# Two Helices on Cytochrome c4: A Study in Charge and Fit

The surface in question is a shallow, largely greasy patch with charge at its edges. Methionine, leucine, valine and alanine side chains form its middle. An arginine and a tryptophan stand on a loop at one side, and an aspartate sits on a helix at the other. It belongs to cytochrome c4 from an unclassified Marinobacterium, a member of a family of electron-carrying heme proteins. The binder is a 67-residue minibinder that covers the patch with two helices. All structures and outcomes here are computed predictions, and none has been tested by experiment.

Target sequence: MNKLIISALLIASSVSYASEKTVQSQEWSANSLRSAIAAKPVGDVSRGAELNTALMCSSCHGKEGVPPTTRWPAVAGQLESYTYKMLLDYKSGARSEDNRANVMTAIADMMSEQDMSDMAAYYASLEAPAHSGKQAPSLVTKGDKERLITPCASCHGLTGQGGIKGTPAISGQSAETIKRALEFYKSGERSSDLYSVMRQASMKLTSSEIDALADYYSGQ

Starting binder: SKKSEELRKKIFKVFQKYVRKLEKKNAKKMKKSTDEEEKKKIQKEFYDDIEELLESYSKNSKKVSKQ

A model of the two together, with the target as the first chain:
Amino acid sequence: MNKLIISALLIASSVSYASEKTVQSQEWSANSLRSAIAAKPVGDVSRGAELNTALMCSSCHGKEGVPPTTRWPAVAGQLESYTYKMLLDYKSGARSEDNRANVMTAIADMMSEQDMSDMAAYYASLEAPAHSGKQAPSLVTKGDKERLITPCASCHGLTGQGGIKGTPAISGQSAETIKRALEFYKSGERSSDLYSVMRQASMKLTSSEIDALADYYSGQ
Amino acid sequence: SKKSEELRKKIFKVFQKYVRKLEKKNAKKMKKSTDEEEKKKIQKEFYDDIEELLESYSKNSKKVSKQ
Repeated sequence: MNKLIISALLIASSVSYASEKTVQSQEWSANSLRSAIAAKPVGDVSRGAELNTALMCSSCHGKEGVPPTTRWPAVAGQLESYTYKMLLDYKSGARSEDNRANVMTAIADMMSEQDMSDMAAYYASLEAPAHSGKQAPSLVTKGDKERLITPCASCHGLTGQGGIKGTPAISGQSAETIKRALEFYKSGERSSDLYSVMRQASMKLTSSEIDALADYYSGQ
Repeated sequence: SKKSEELRKKIFKVFQKYVRKLEKKNAKKMKKSTDEEEKKKIQKEFYDDIEELLESYSKNSKKVSKQ
């Protein structure tokens, strides 16, 4: 009798406590994203370089932000505000589509906003990986009028250099990483894109078009 | 919670220790190798080991957050 009463009180407290621990990610609004970027501390490149080692970012992403394998994404030369936004996505759970996202969440959980800003500034200062120089598919330069697909180059640039309206650089990224990103947007499992812009574009792509885009933008 | 955060920090420090061990082992193997095919194999083994370690870290960190 007494054990059941005590257990009921503890269960009620545990349920309330557990509910607070289960955080549901929310999609960005223009206001919430603008507010988060406006709150970004000034990045310190030198401190970011120290954190690259201390938080072991370089152990996966490489010392200069370009790993020697295709399994881990290149992060060198990425737009500072985009890297910061991605770290917020991981920390909040807005990026949770696979085991890789869960690993990055565990790392981002150890980072302050200042840490994330310093890392973003450091990676922005590094040399971006080179584009392959392959011939651009028609989707990149012309899009598809019938499917209402905007040319990829209109936002990401012809070679994927990014920067237009804060669009990420994808030039020289591994084909495996680009393909995974497009597939997760297409399925909706990645929903961290403002206005569903990448989800809407990706849902219209065929598997062979995804492969061709990944091959074109990659640094193979 | 404060106790959960402290435990996550301890798990992270253990993870750091093992990453550093793998890096030292990899650096020694890379220094001794003169064959490009062997170097590629050494790097593949390193990133495979890192991936296993990261999965363990992520799982342990997540378990503590749910307590």

In the starting model, helix 1 of the binder lays F12, F15, Q16 and V19 around the target's M56, while R8 forms a salt bridge with the target's D109. Helix 2 brings D48 and E51 to the target's R71, and Y57 and S58 to its helix around V103 and A106. This design is the first reference. Each variant is compared with the reference of the moment, which changes only when a variant improves on it.

## E51→K

Binder residue E51, on helix 2, forms a salt bridge with the target's R71 and packs against its W72. The mutation replaces a negative side chain with a positive one. Predicted binding is reduced, and the reference stays. The model gives no dependable placement for K51. The likely reason is charge: lysine would face R71 as a like charge, where glutamate attracted it.

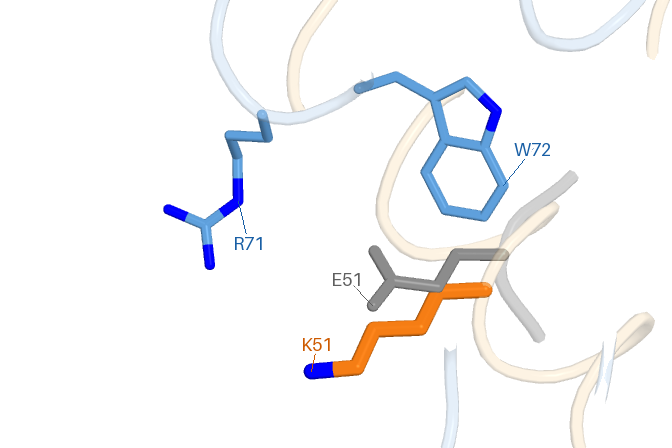
Close-up of E51→K with the old side chain in gray, the new one in orange and target residues R71 and W72 in blue. These views use one predicted model apiece and draw its polar contacts as dashes; a bond that most other predictions lack is treated as absent in the text.

## F12→W / E55→A / S58→D

F12, on helix 1, packs on the target's L55, M56 and M110. On helix 2, E55 hydrogen-bonds to N99, while S58 hydrogen-bonds to the backbone of N102 and packs on V103. With all three mutated, predicted binding is unchanged, so the reference stays. W12 reaches M56, V103, A106, I107 and M110; A55 has no steady contact; D58 hydrogen-bonds to N102. The larger aromatic ring gains greasy contacts, which may offset what is lost elsewhere, including the hydrogen bond from Y57 to the backbone of A106.

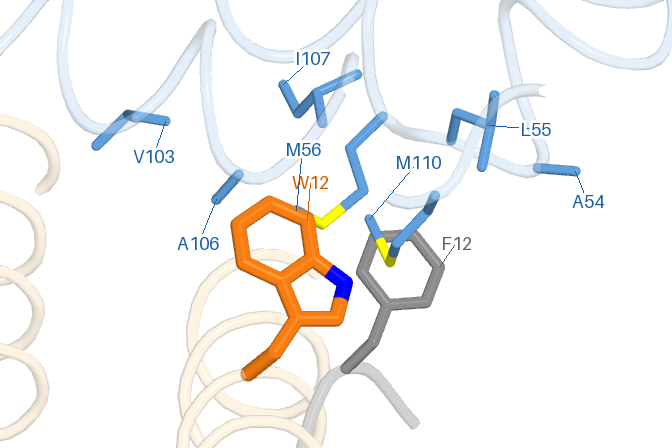
Close-up of F12→W with target residues A54, L55, M56, V103, A106, I107 and M110.

## S4→W / Y47→R / D48→Q

S4 has no steady contact with the target. Y47 packs on the target's P68 and T69, and its neighbor D48 forms a salt bridge with R71. This variant is predicted to weaken binding, and the reference is kept. None of the new side chains is placed reliably. Y47→R and D48→Q together add a positive charge and remove a negative one near R71, a plausible handicap, though the mutations cannot be judged separately.

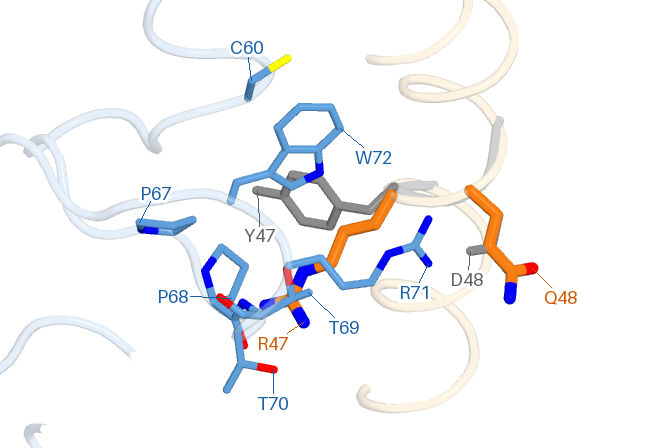
Close-up of Y47→R and D48→Q, laid onto the earlier design's pose, with target residues C60, P67, P68, T69, T70, R71 and W72.

## R8→H / D48→Q / Y57→V

Here both salt bridges at the edges are altered: R8 with the target's D109, and D48 with its R71. Y57, which hydrogen-bonds to the backbone of A106 and packs on that residue, becomes valine. Predicted binding is reduced and the reference does not change. The model settles on no trustworthy position for the new residues. Weaker charge pairing and the missing tyrosine hydroxyl may both contribute; the variant does not separate them.

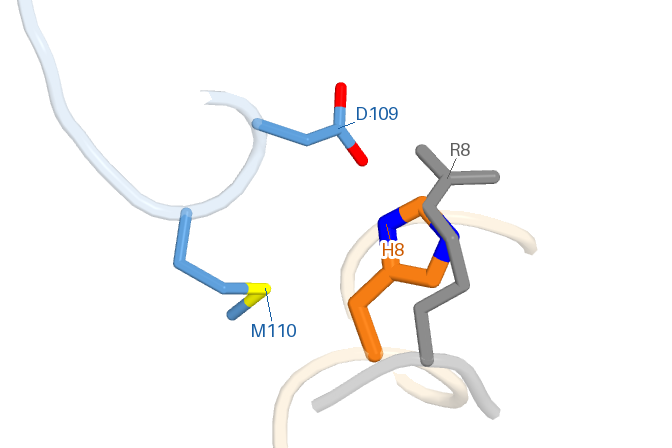
Close-up of R8→H, laid onto the earlier design's pose, with target residues D109 and M110.

## Y57→L

This mutation tests Y57 alone. The tyrosine's side chain hydrogen-bonds to the backbone of the target's A106 and packs on the same residue. Leucine in its place is predicted to weaken binding, so Y57 stays in the reference. The placement of L57 is uncertain. Leucine is still greasy but has no hydroxyl, so it cannot make that hydrogen bond, which is the probable cost.

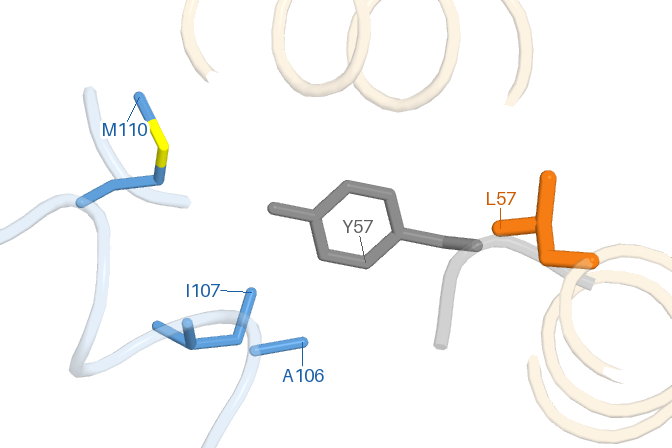
Close-up of Y57→L, laid onto the earlier design's pose, with target residues A106, I107 and M110.

## F12→W / E23→S / Q67→W

F12→W returns in new company. E23, on helix 1, hydrogen-bonds to the target's S59, and Q67, at the binder's end, makes only slight contact with Y17. Predicted binding is reduced; the reference remains as it was. No new side chain has a reliable position. Since tryptophan at position 12 was neutral in an earlier combination, the shorter S23 or the bulky W67 may matter more here, but the contacts do not settle it.

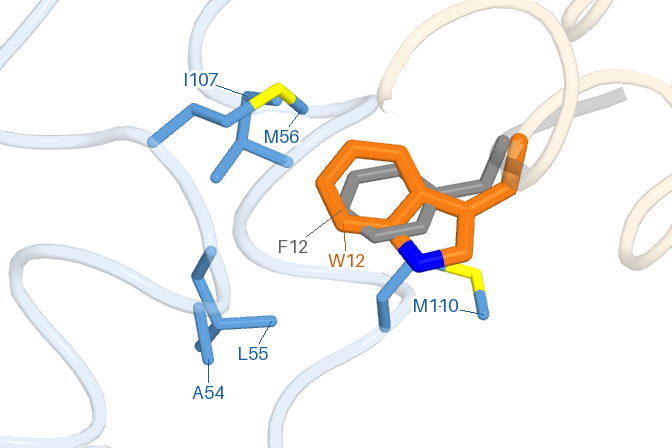
Close-up of F12→W, laid onto the earlier design's pose, with target residues A54, L55, M56, I107 and M110.

## Q16→N / Y47→R / D48→L

Q16, on helix 1, hydrogen-bonds to the backbone of the target's A54 and packs on M56. Y47 and D48 again face P68, T69 and R71. The triple variant is predicted to weaken binding and is set aside. The new contacts cannot be read with confidence. Leucine at position 48 cannot pair with R71, and arginine at 47 adds like charge nearby, so lost charge attraction is a reasonable inference.

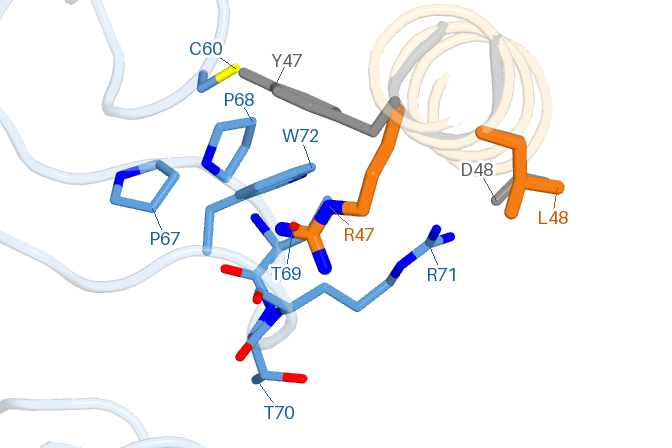
Close-up of Y47→R and D48→L, laid onto the earlier design's pose, with target residues C60, P67, P68, T69, T70, R71 and W72.

## R8→K / F12→Y / D48→N

These are milder replacements at three contact positions: R8 pairs with the target's D109, F12 packs on L55, M56 and M110, and D48 pairs with R71. Predicted binding is unchanged, and the reference stays. K8 keeps the salt bridge with D109, Y12 keeps M56 and M110, and N48 hydrogen-bonds to R71. Similar chemistry at each position probably explains the small effect.

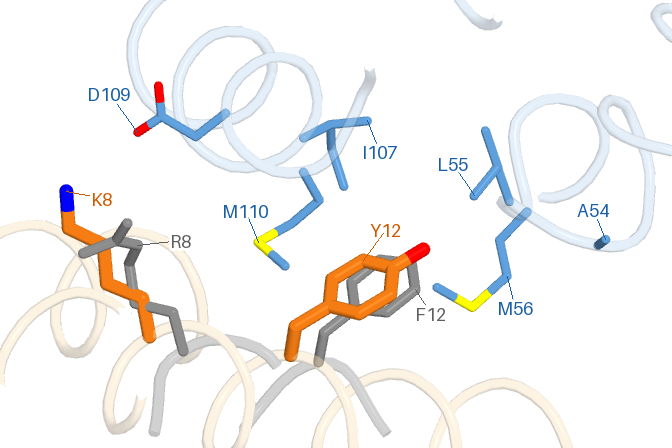
Close-up of R8→K and F12→Y with target residues A54, L55, M56, I107, D109 and M110.

## Q16→F / I50→L / E51→M

Q16 holds the backbone of the target's A54 and packs on M56; I50 only grazes C60; E51 pairs with R71 and packs on W72. All three become greasy residues, or remain so. Predicted binding is reduced, leaving the reference in place. The model offers no firm contacts for the replacements. Phenylalanine cannot supply the side-chain hydrogen bond of Q16, nor methionine the charge of E51, so lost polar pairing is the likely problem.

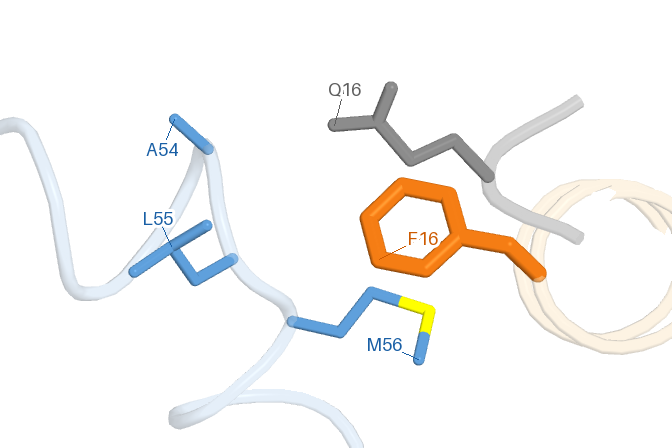
Close-up of Q16→F with target residues A54, L55 and M56.

## V19→T

V19, on helix 1, packs on the target's M56. Threonine is close to valine in size but carries a hydroxyl. The outcome is neutral: predicted binding is unchanged, and V19 is retained. T19 still packs on M56, which suggests that similar size is enough at this position.

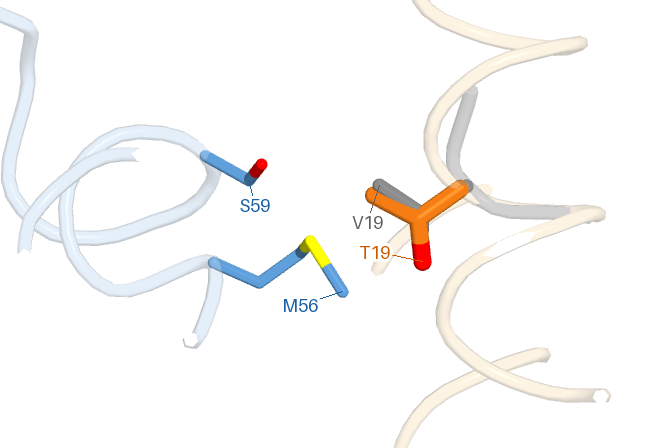
Close-up of V19→T, with the old binder laid onto the new pose, and target residues M56 and S59.

## F12→Q / E23→K / Y57→F

F12 packs on the target's L55, M56 and M110; E23 hydrogen-bonds to S59; Y57 hydrogen-bonds to the backbone of A106 and packs there. Together the mutations are predicted to weaken binding, and none is carried forward. Their new contacts are unresolved. Polar glutamine suits a greasy patch poorly, and phenylalanine, like leucine before it, lacks the tyrosine's hydroxyl; either could contribute.

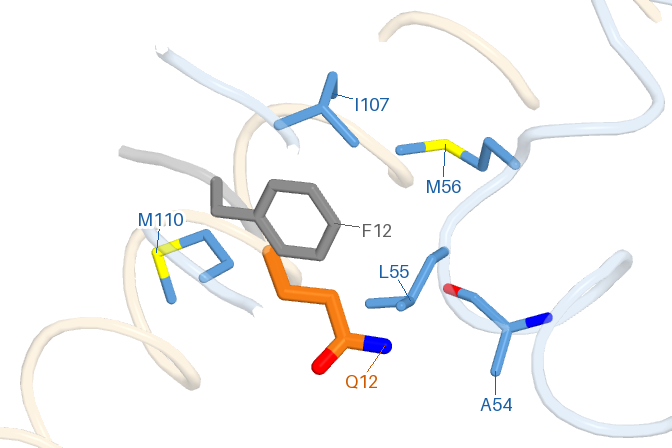
Close-up of F12→Q, laid onto the earlier design's pose, with target residues A54, L55, M56, I107 and M110.

## S61→H

S61, near the end of helix 2, makes only slight contact with the target's A106. Histidine puts a larger, polar ring there. Predicted binding is greatly improved, and S61→H enters the reference. H61 packs on A106 and D109 and hydrogen-bonds to D109, while the whole binder shifts somewhat. A side chain that both fills space and bonds to an acidic residue is a likely source of the gain.

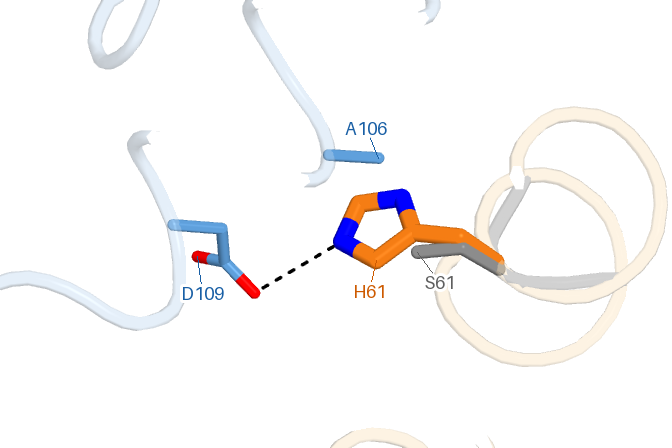
Close-up of S61→H, with the old binder laid onto the new pose, and target residues A106 and D109.

## F12→Y

On the reference carrying H61, F12 still packs on the target's L55, M56 and M110. Tyrosine adds a hydroxyl to the ring. This time predicted binding is reduced, and F12 remains. Y12 keeps M56 and M110 but not L55. The added polar group may sit poorly among greasy neighbors, although the same mutation was neutral in earlier company.

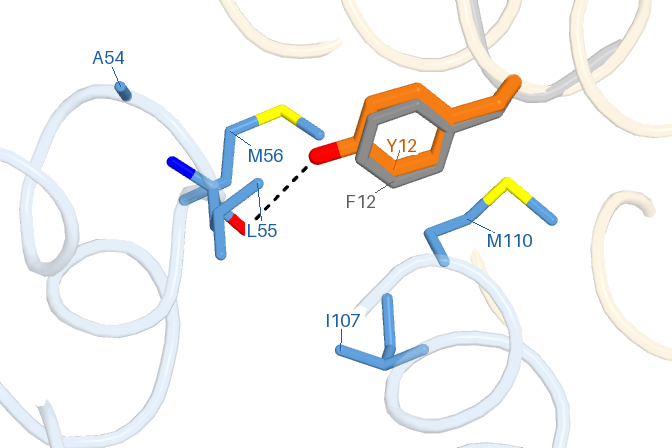
Close-up of F12→Y with target residues A54, L55, M56, I107 and M110.

## K44→E / Y47→A / E55→D

In the current reference K44 has no steady contact, Y47 packs on the target's P68 and T69, and E55 only grazes N99. The triple variant is predicted to strengthen binding, and all three mutations join the reference. E44 forms a salt bridge with R71 and a hydrogen bond to T69; A47 packs on T69 and W72; D55 hydrogen-bonds to N99. Placing a negative charge by R71 is a sensible explanation, but the shares of the three are not isolated.

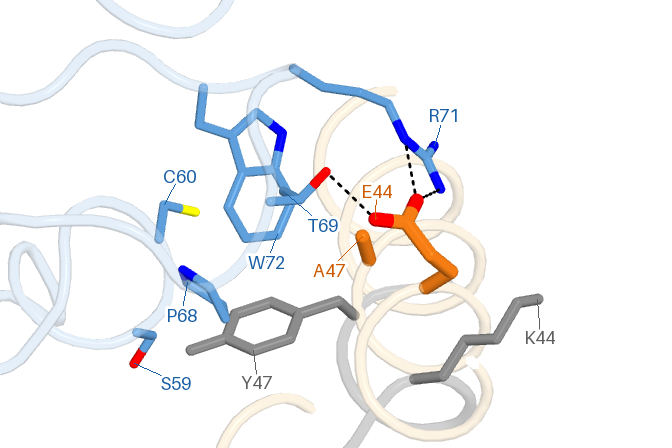
Close-up of K44→E and Y47→A with target residues S59, C60, P68, T69, R71 and W72.

## E51→Q

E51 now forms a salt bridge with the target's R71, and it hydrogen-bonds to and packs on W72. Glutamine keeps the size and drops the charge. Predicted binding is unchanged, and E51 is kept. Q51 makes only slight contact with W72 and N99. Binder residues E44 and D48 still pair with R71, which may be why the loss is tolerated.

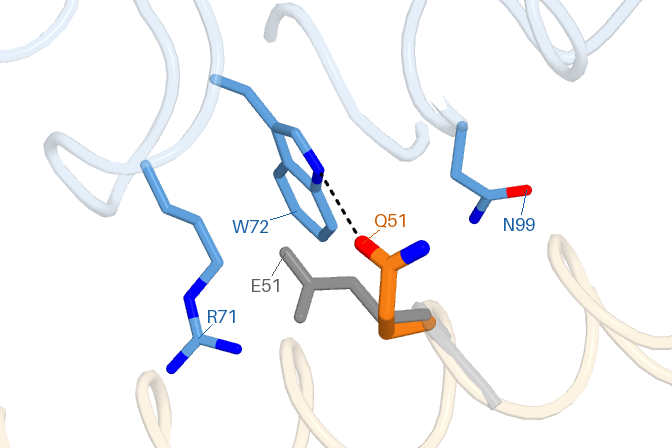
Close-up of E51→Q with target residues R71, W72 and N99.

## F12→M / F15→T / S58→A

F12 packs on the target's L55, M56 and M110, F15 on M56 and I107, and S58 on V103. All three side chains become smaller or more flexible. Predicted binding is improved, and the three mutations are carried forward. M12 packs on M56 and M110, T15 on M56 and A58 on V103. The pose shifts, and E51 gains a salt bridge with R100. A closer overall fit may be responsible, but no single mutation can be credited.

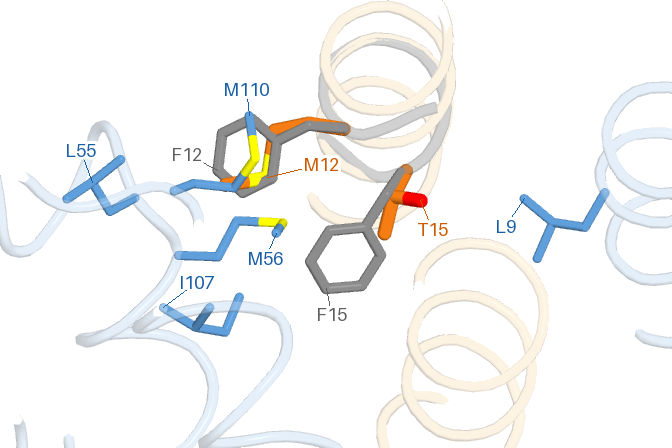
Close-up of F12→M and F15→T, with the old binder laid onto the new pose, and target residues L9, L55, M56, I107 and M110.

## V14→I / E23→A / N60→R

V14 has no steady contact, E23 hydrogen-bonds to the target's S59, and N60 only grazes L9. The combination is predicted to weaken binding, so the reference stands. A23 packs on M110 instead, I14 and R60 find no steady partner, and the binder adopts a different pose. Alanine cannot replace the hydrogen bond to S59, a possible part of the cost.

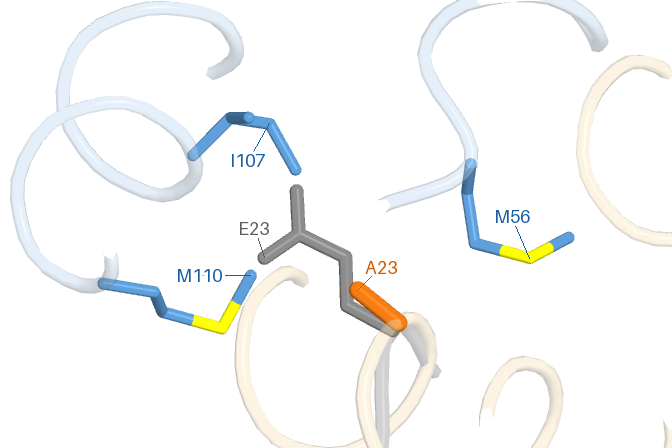
Close-up of E23→A, with the old binder laid onto the new pose, and target residues M56, I107 and M110.

## L22→I / I50→V / H61→Y

L22 does not steadily touch the target, I50 packs on W72, and H61 packs on A106, D109 and M110 while hydrogen-bonding to D109. Predicted binding is reduced, and the reference is unchanged. V50 and Y61 keep the listed contacts of the residues they replace. Elsewhere, however, R8 loses its salt bridge with D109, which may account for some of the decline.

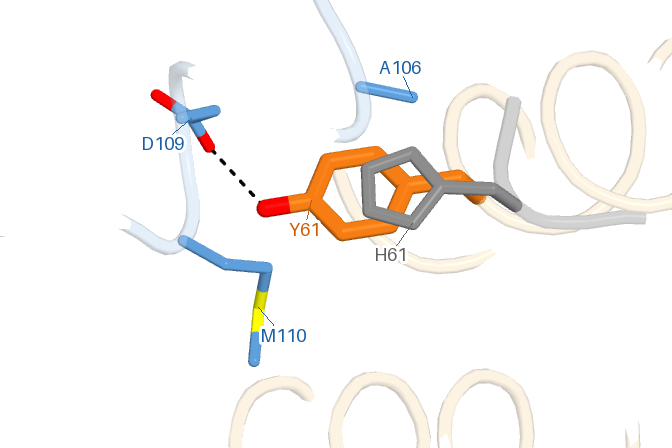
Close-up of H61→Y with target residues A106, D109 and M110.

## The best design

The overall best is the starting binder with S61→H, K44→E, Y47→A, E55→D, F12→M, F15→T and S58→A. Its predicted binding is far better than that of the start.

Final binder: SKKSEELRKKIMKVTQKYVRKLEKKNAKKMKKSTDEEEKKKIQEEFADDIEELLDSYAKNHKKVSKQ

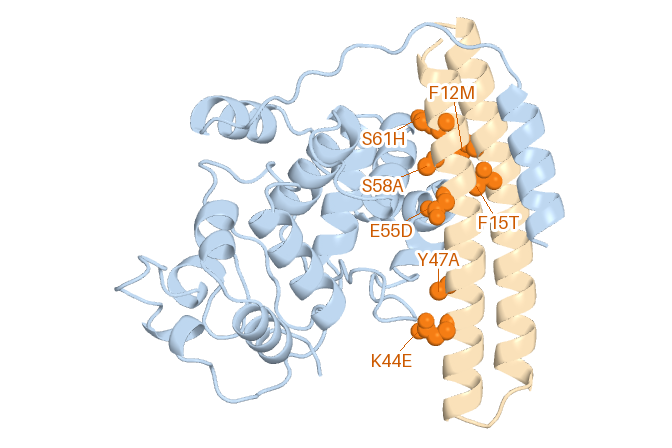
The whole final complex, with the target in pale blue, the binder in pale orange and the side chains that differ from the start as orange spheres.

## What this target wants from a binder

The predictions favor negative side chains around the target's R71. Binder positions 44, 48 and 51 supply them in the best design. Lysine at 51 is harmful by itself, while neutral glutamine is tolerated once E44 is present. Asparagine at 48 is also tolerated in combination, but arginine at 47 appears only in weakened variants.

At the other edge, the target's D109 favors a positive residue at position 8, arginine or lysine, and a histidine at 61, the clearest single gain. Tyrosine at 61 keeps the local contacts, yet its one combination is weaker.

Between them, the patch around M56 and M110 favors greasy side chains at position 12. Methionine belongs to the best combination, tryptophan gives mixed results, and tyrosine is neutral or worse. Position 19 accepts valine or threonine. Position 57 favors tyrosine, whose hydroxyl reaches the backbone of A106: leucine alone weakens predicted binding, and valine and phenylalanine occur only in weakened combinations. Q16 and E23 also look worth keeping for their hydrogen bonds, though their replacements were never tested alone.

The things to avoid, then, are positive charge near R71, loss of the hydroxyl at 57, and exchanging polar contacts for grease at the rim.